Scientist: This site on a response regulator from an Acidobacteriaceae bacterium mixes charged side chains with exposed hydrophobic ones. How can a nanobody's loops satisfy both?

The target is: MKVLVADDDRDQLSLRCMLLGRSGFETLPAGTAAFALDLAAAHRPSCAVLDLRFPTRERGLQLIRDLKALDPALRIVVLTGADAHRLAQAPEKTLIDAIITKGSPSSALIEKLRAFASQPGCDG

The starting nanobody is: QVQLVESGGGLVQAGGSLRLSCAASGRLTIDEVIGWFRQAPGKEREFVAAIFMINNLTYYADSVKGRFTISRDNAKNTVYLQMNSLKPEDTAVYYCAAVDITGYTLGNAERYEYWGQGTQVTVSS

Backbone model:
Amino acid sequence: MKVLVADDDRDQLSLRCMLLGRSGFETLPAGTAAFALDLAAAHRPSCAVLDLRFPTRERGLQLIRDLKALDPALRIVVLTGADAHRLAQAPEKTLIDAIITKGSPSSALIEKLRAFASQPGCDG
Amino acid sequence: QVQLVESGGGLVQAGGSLRLSCAASGRLTIDEVIGWFRQAPGKEREFVAAIFMINNLTYYADSVKGRFTISRDNAKNTVYLQMNSLKPEDTAVYYCAAVDITGYTLGNAERYEYWGQGTQVTVSS
């Protein structure tokens, strides 16, 4: 399964790509929203794992809107810190397939992505 | 810091092959993307190929797809550009360059932080 990984922090982007790669996912790393959209268009990944602040919350929400406009079937997992309650109030919540709090065990992200991989695009 | 040194350039007849090497004199980390660019006289530097060290994801300019292959040798800290079916239009100075994983954009030379000195490739008809 191809997974777009978007984070503007070099260490977090690399760590996440290594984690997911060791778990059997093909990762597509993007450090900017523009490149994330280029990768999504070129590779048609099944899932995207996005840091909500990318680099800001509003820019992250814009990327979510743009990715879903590009590919409505793309499953979006958002990684968030203290913003989880504000995200629950945002209109973009309906575009997000899972929210994972930063600090969660790495298994939480892996299990969520594996669940999406076992449920083809008609599953929510 | 990473220092990059290209080698393997030379004169070759059309239809021939060359392999360029980009040796890093420092540790290439998984955080790096290594690209090849080329510049012909009077033209702007253009993207040729790139490889992501984290997962070996590769990209090619349309003009070289099917003829050029980028690869690496982790043991030697070296990235290669195998150039087959060379044409006179491939004549240029070839540069390798490095950018971190967050700075990469497809084909955009100004994002690359470290550059080699270049190696001349000349393809005669």

Colleague: They must cover greasy surface without stranding charges away from water or a partner. Every structure and outcome here is a computed prediction, not an experimental measurement. Numbering is sequential along each chain, not an antibody scheme.

Scientist: In the binder's CDR3, T102 rests against target D8, R10 and G31. Is T102V better, worse or a tie?

Colleague: Predicted better, so it becomes the working design. Valine keeps those contacts and adds target L13. Replacing a hydroxyl with a methyl probably suits that hydrophobic neighbor.

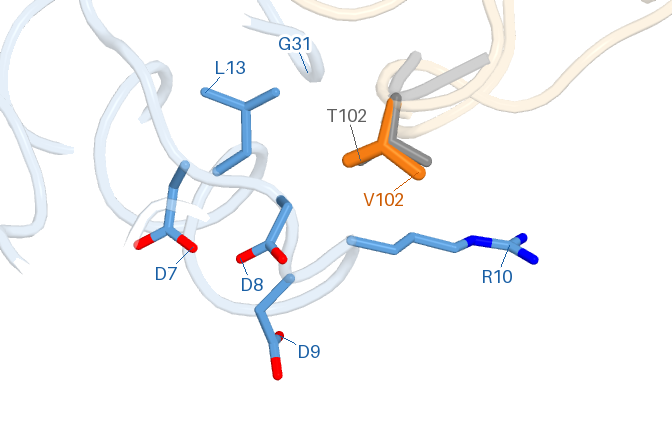
T102V beside target D8, R10, L13 and G31; close-ups show old side chains in gray, new ones in orange and target residues in blue. Only one of the repeated predictions is pictured each time, with dashes for its possible hydrogen bonds; the description keeps to bonds found in a majority of the models.

Scientist: CDR2's F52 contacts target P29 and F35, and CDR3's Y104 also meets F35. Are F52S and Y104R together beneficial, detrimental or neutral?

Colleague: Strongly detrimental in the prediction, with no reliable binding arrangement. Trading both rings for polar groups may leave that hydrophobic patch poorly covered, though neither substitution is isolated.

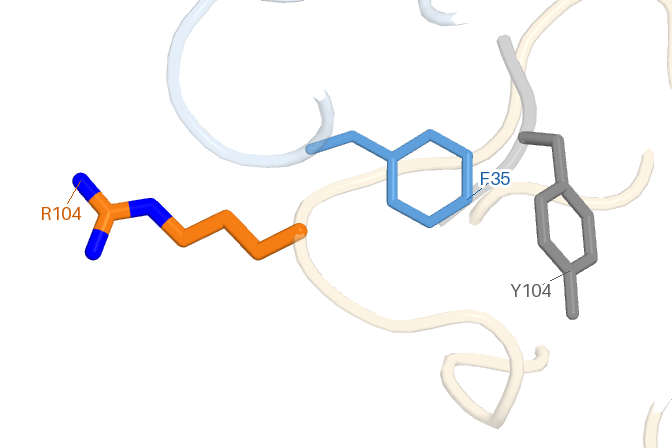
Y104R near target F35, with the mutant overlaid on the earlier design's pose.

Scientist: I54, in CDR2, lies against target C17 and M18. Does binding get better or worse with I54F?

Colleague: Much worse, the prediction says, and the nanobody's placement becomes uncertain. Phenylalanine is still hydrophobic, so its bulk or shape is the likely problem against this helix.

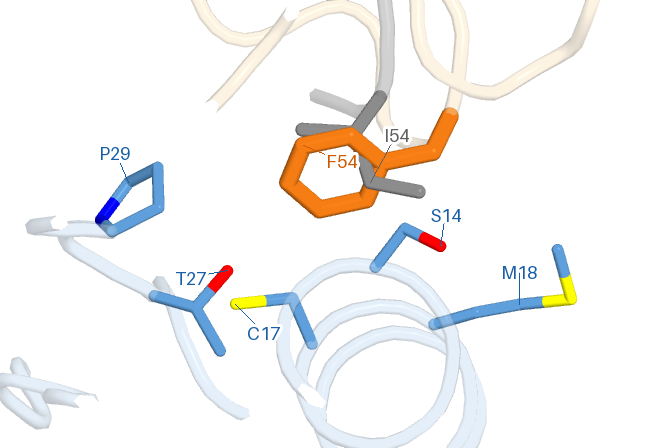
I54F beside target S14, C17 and M18.

Scientist: In CDR1, D31 pairs with target R10 but sits near the like-charged target D11, while E32 grazes R10. CDR3's T105 has no lasting contact. How do D31N, E32Y and T105Y alter recognition?

Colleague: Predicted recognition improves, and all three carry forward. N31 hydrogen-bonds to target S14, and Y32 still only grazes R10. Y105 meets target A34 and F35 and hydrogen-bonds to target D38. Binder D100 gains a salt bridge with R10, while binder I30 leaves target M18. Relieved repulsion and the added contacts could both contribute.

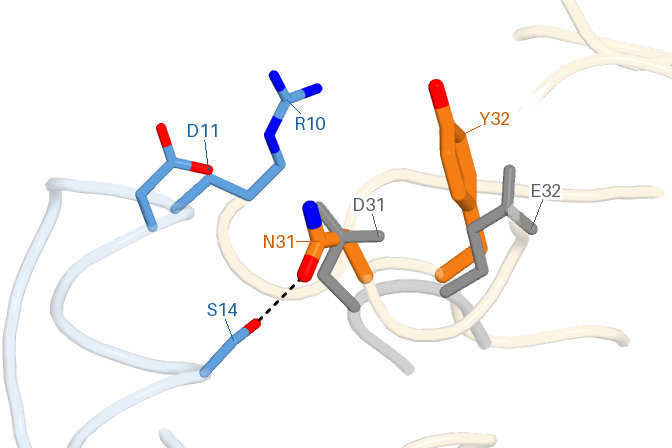
D31N and E32Y near target R10, D11 and S14.

Scientist: I54 now touches target S14 and M18, and CDR3's G103 has no steady partner. How would you tag I54V with G103R?

Colleague: Better, by prediction, and both join the working design. V54 contacts target S14, C17 and M18, and binder N31 gains a hydrogen bond to target D11. R103 finds no steady partner either. Valine may fit the helix more comfortably, but an indirect effect of arginine remains possible.

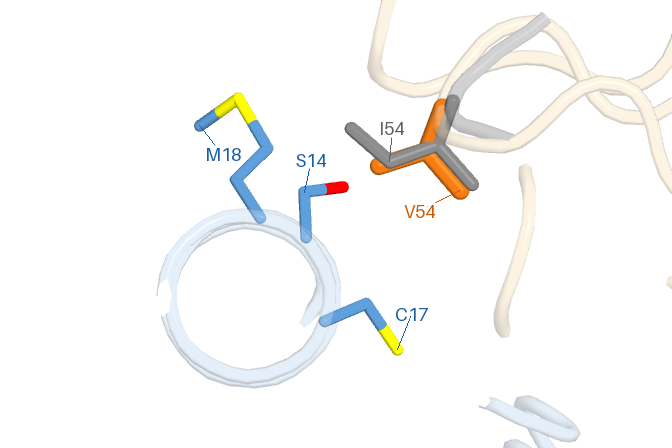
I54V against target S14, C17 and M18.

Scientist: CDR3's L106 leans on target F35. Which label fits L106Q?

Colleague: Neutral in the prediction, so leucine stays. Glutamine keeps the F35 contact and hydrogen-bonds to target D38, while binder I30 picks up target S14. The new bond may merely repay the cost of displacing water.

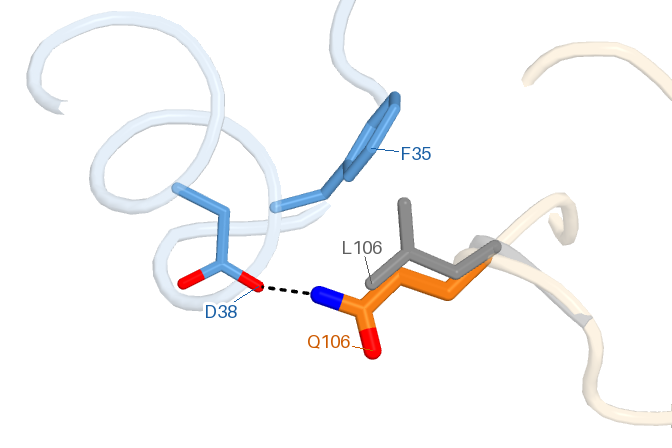
L106Q beside target F35 and D38.

Scientist: In CDR2, L57 touches target L28, and Y59 hydrogen-bonds to target H43. CDR3's I101 contacts target R10, L13 and P29. What happens to binding with L57G, Y59R and I101Y?

Colleague: It is expected to get far worse, and no dependable complex emerges. Glycine removes a hydrophobic side chain, arginine adds charge, and tyrosine may crowd its neighbors. Any of them could be responsible.

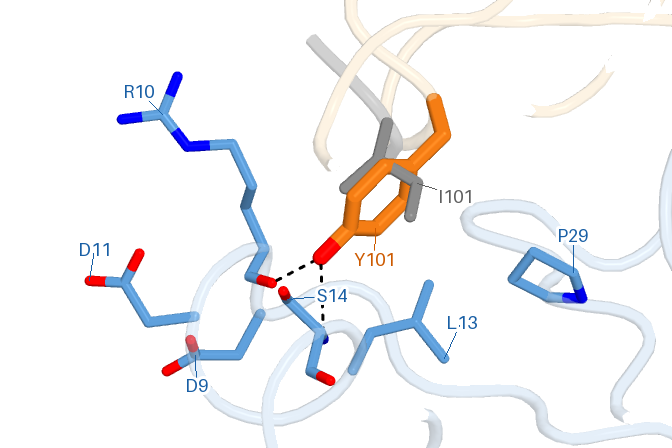
I101Y among target R10, L13, S14 and P29.

Scientist: Y32 now hydrogen-bonds to target R10, F52 covers target P29 and F35, and L57 meets target L28. How do Y32F, F52L and L57I affect recognition?

Colleague: Predicted recognition worsens sharply. F32 lacks the hydroxyl for that bond, L52 retains only P29, and I57 just brushes target E26, T27 and L28. Binder Y59 also loses its bond to target H43. These conservative substitutions seem to loosen several contacts at once.

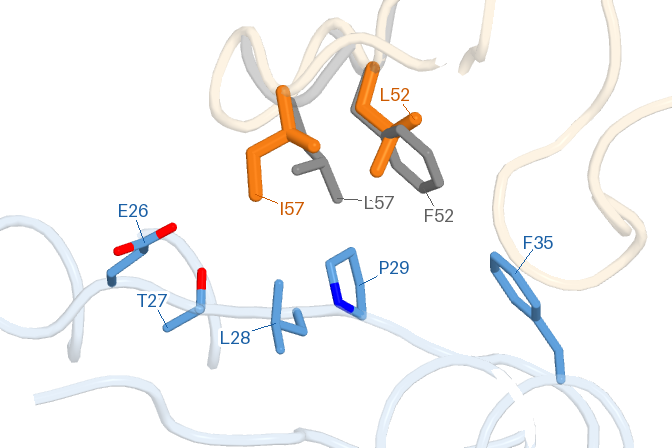
L57I and F52L near target T27, L28, P29 and F35.

Scientist: N31 touches target R10 and bonds to target D11 and S14, D100 pairs with R10, and L106 meets target F35. Better, worse or a tie for N31F, D100N and L106Q?

Colleague: A predicted tie, so none is kept. F31 lies against its three neighbors without hydrogen bonds, N100 touches R10 without a salt bridge, and Q106 trades F35 for a bond to target D38. The ring's packing might offset the lost polar interactions.

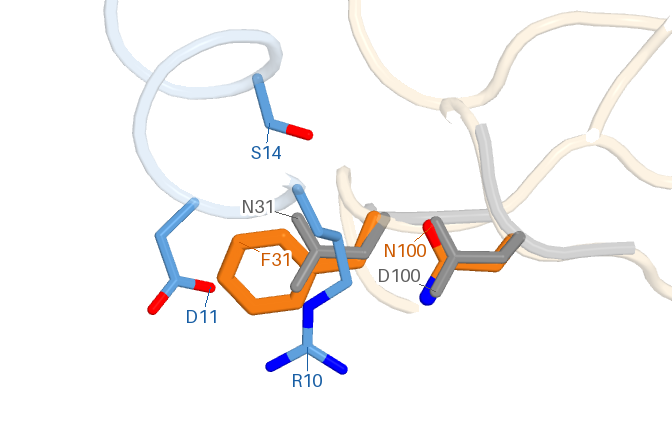
N31F and D100N near target R10, D11 and S14.

Scientist: Y32 bonds to target R10, and Y104 rests on target F35. What label goes on Y32D with Y104V?

Colleague: Neutral, as modelled, and the working design stands. D32 makes no stable contact, but V104 still reaches F35. Binder I30 gains target S14, and binder Y59 gains target L39. Neither tyrosine appears essential at this stage.

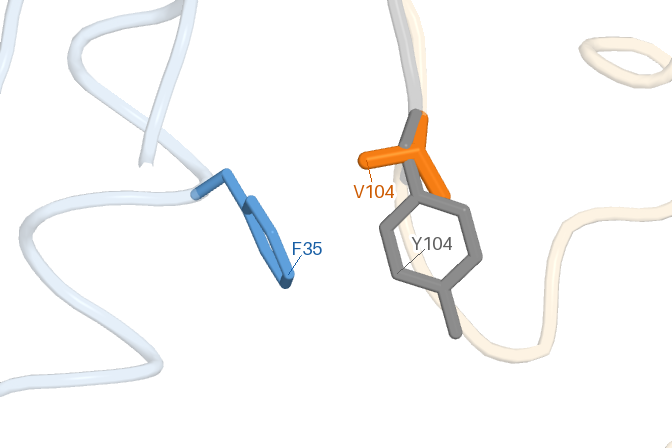
Y104V beside target F35.

Scientist: Y32 and D100 both engage target R10, while F52 touches target P29 and F35. Does binding improve or decline with Y32F, F52Y and D100I?

Colleague: It is predicted to decline steeply, leaving no trustworthy placement. R10 loses two polar partners, and an added hydroxyl faces a hydrophobic patch. Either could be costly.

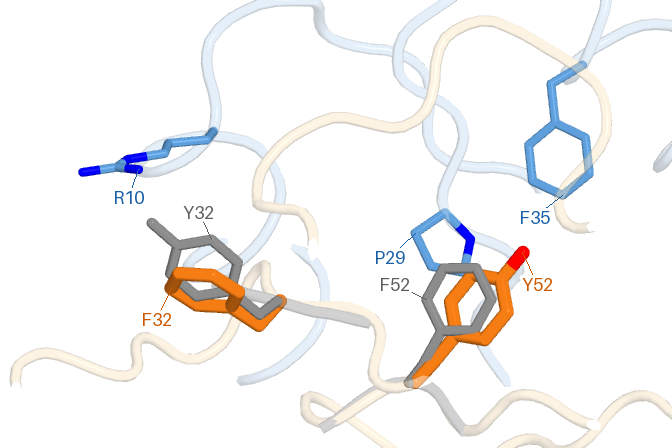
F52Y and Y32F near target R10, P29 and F35, with the mutant overlaid on the earlier design's pose.

Scientist: F52 and L106 both contact target F35, and F52 also meets target P29. How does recognition respond to F52V with L106P?

Colleague: It improves in the prediction, and both enter the working design. V52 only skims P29, P106 keeps F35, and binder Y59 loses its bond to target H43. Binder Y104 now lies against P29 and hydrogen-bonds to its backbone. Valine may make room for that tyrosine, while proline may stiffen the loop.

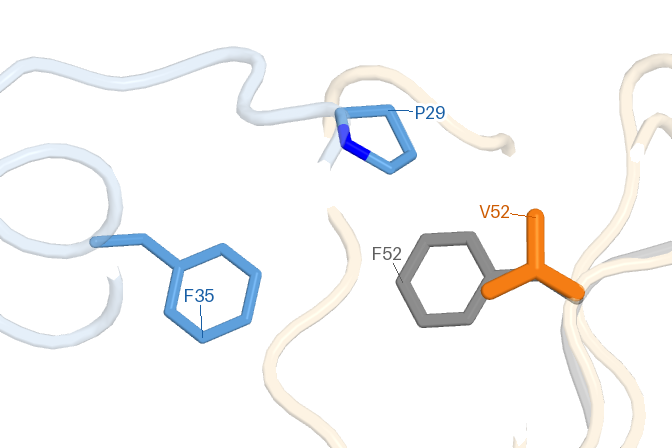
F52V near target P29 and F35.

Scientist: D100 forms a salt bridge with target R10, and I101 touches target R10, L13 and P29. Your tag for D100N with I101V?

Colleague: Far worse, by prediction. The salt bridge goes, V101 no longer reaches R10, and binder Y104 loses its hold on P29. D100N appeared earlier in a tie, which casts suspicion on the shortened isoleucine, but the surrounding residues differed then.

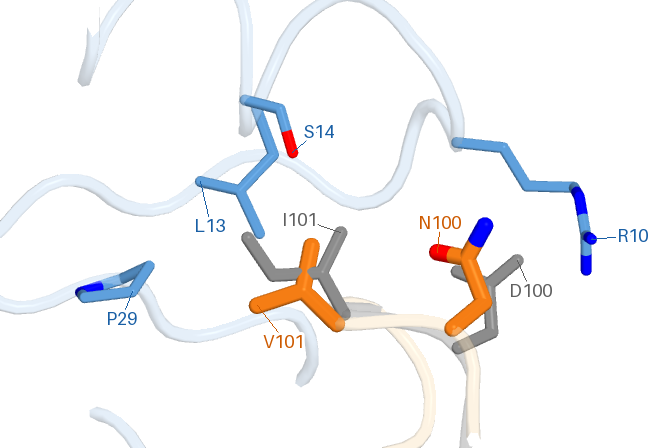
I101V and D100N beside target R10, L13 and P29.

Scientist: N31 bonds to target D11 and S14, V52 skims target P29, and V54 touches target S14 and M18. Are N31G, V52F and V54I beneficial, detrimental or neutral?

Colleague: Predicted detrimental. G31 loses the hydrogen bonds, and I54 keeps only M18. F52 regains P29 and target F35, while binder Y104 lets go of P29, suggesting that the rings compete. Other gains apparently fall short: binder Y32 and Y59 bond to target R10 and H43 respectively, and binder Y105 reaches target A34.

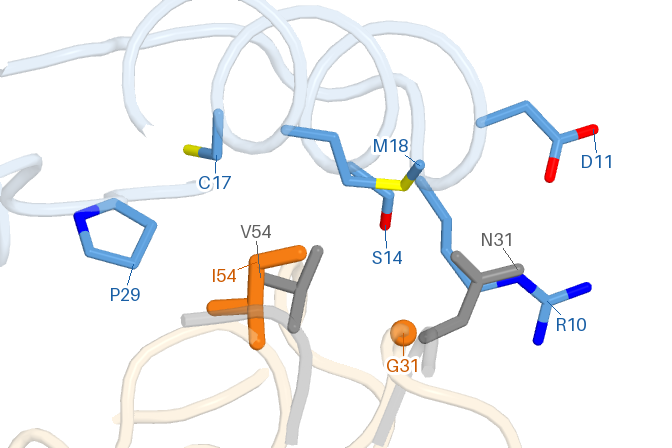
V54I and N31G near target D11, S14 and M18.

Scientist: Y104 touches target P29 and F35 and bonds to the P29 backbone. Is binding better or worse with Y104I?

Colleague: Worse, most likely, according to the prediction. Isoleucine retains only F35, although binder Y59 now reaches F35 too. Valine was tolerated here before the P29 interactions existed, so the tyrosine's value probably depends on making them.

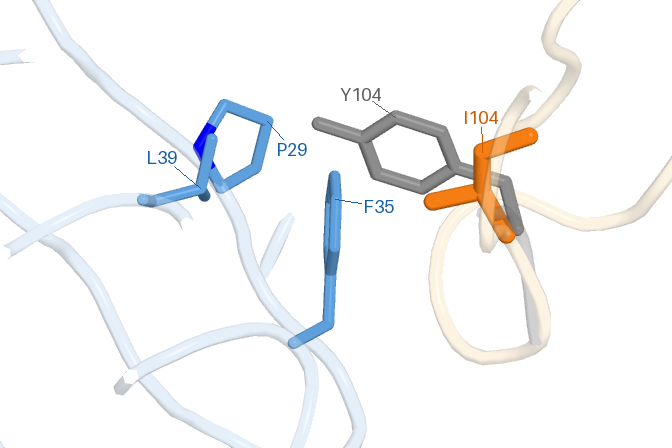
Y104I near target P29, F35 and L39.

Scientist: CDR1's T29 grazes target R10, and CDR2's N55 hydrogen-bonds to target T27, including its backbone. What do T29D and N55S do to recognition?

Colleague: Predicted recognition worsens. D29 still only grazes R10, S55 just brushes target T27 and P29, and binder N31 loses its bond to target D11. Serine may be too short to replace the amide, though T29D could contribute.

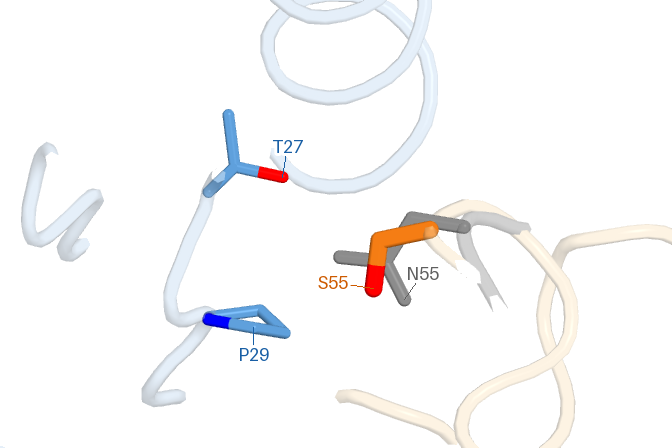
N55S beside target T27 and P29.

Scientist: Which design comes out best overall?

Colleague: The working design carrying D31N, E32Y, F52V, I54V, T102V, G103R, T105Y and L106P. It is predicted to be far better than the start, with a confidently modelled interface.

Its sequence is: QVQLVESGGGLVQAGGSLRLSCAASGRLTINYVIGWFRQAPGKEREFVAAIVMVNNLTYYADSVKGRFTISRDNAKNTVYLQMNSLKPEDTAVYYCAAVDIVRYYPGNAERYEYWGQGTQVTVSS

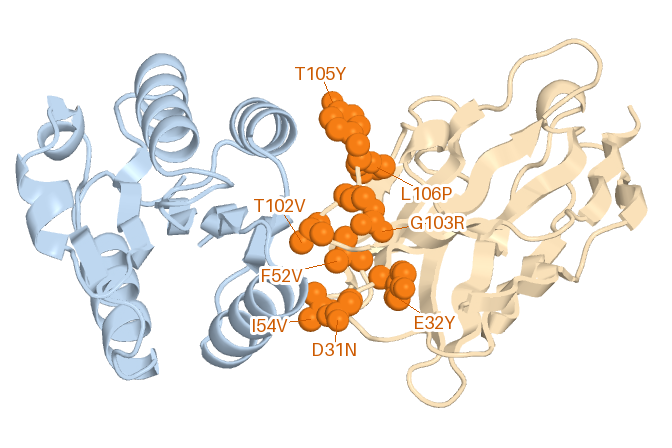
The final complex, with the target pale blue, the binder pale orange and side chains that differ from the start as orange spheres.

Scientist: So what does this target want from a binder?

Colleague: The predictions favor compact hydrophobic side chains against its helix: I101 and V102 at target L13, and V54 at target S14 and M18. Binder L57 covers target L28, with Y59 on target L39. Around target P29 and F35, they favor a small residue at binder position 52, P106, and a tyrosine at 104 that reaches the target backbone.

The favored design pairs binder N31 with target D11 and S14, N55 with target T27, D100 with target R10, and Y105 with target D38. These polar roles are less certain, because they were only changed alongside other positions.

The predictions argue against phenylalanine at binder position 54, replacing Y104 once it engages target P29, and combinations that strip several hydrophobic contacts or shorten I101 while neutralizing D100. They also give no reason to expect that an extra hydrogen bond will always help.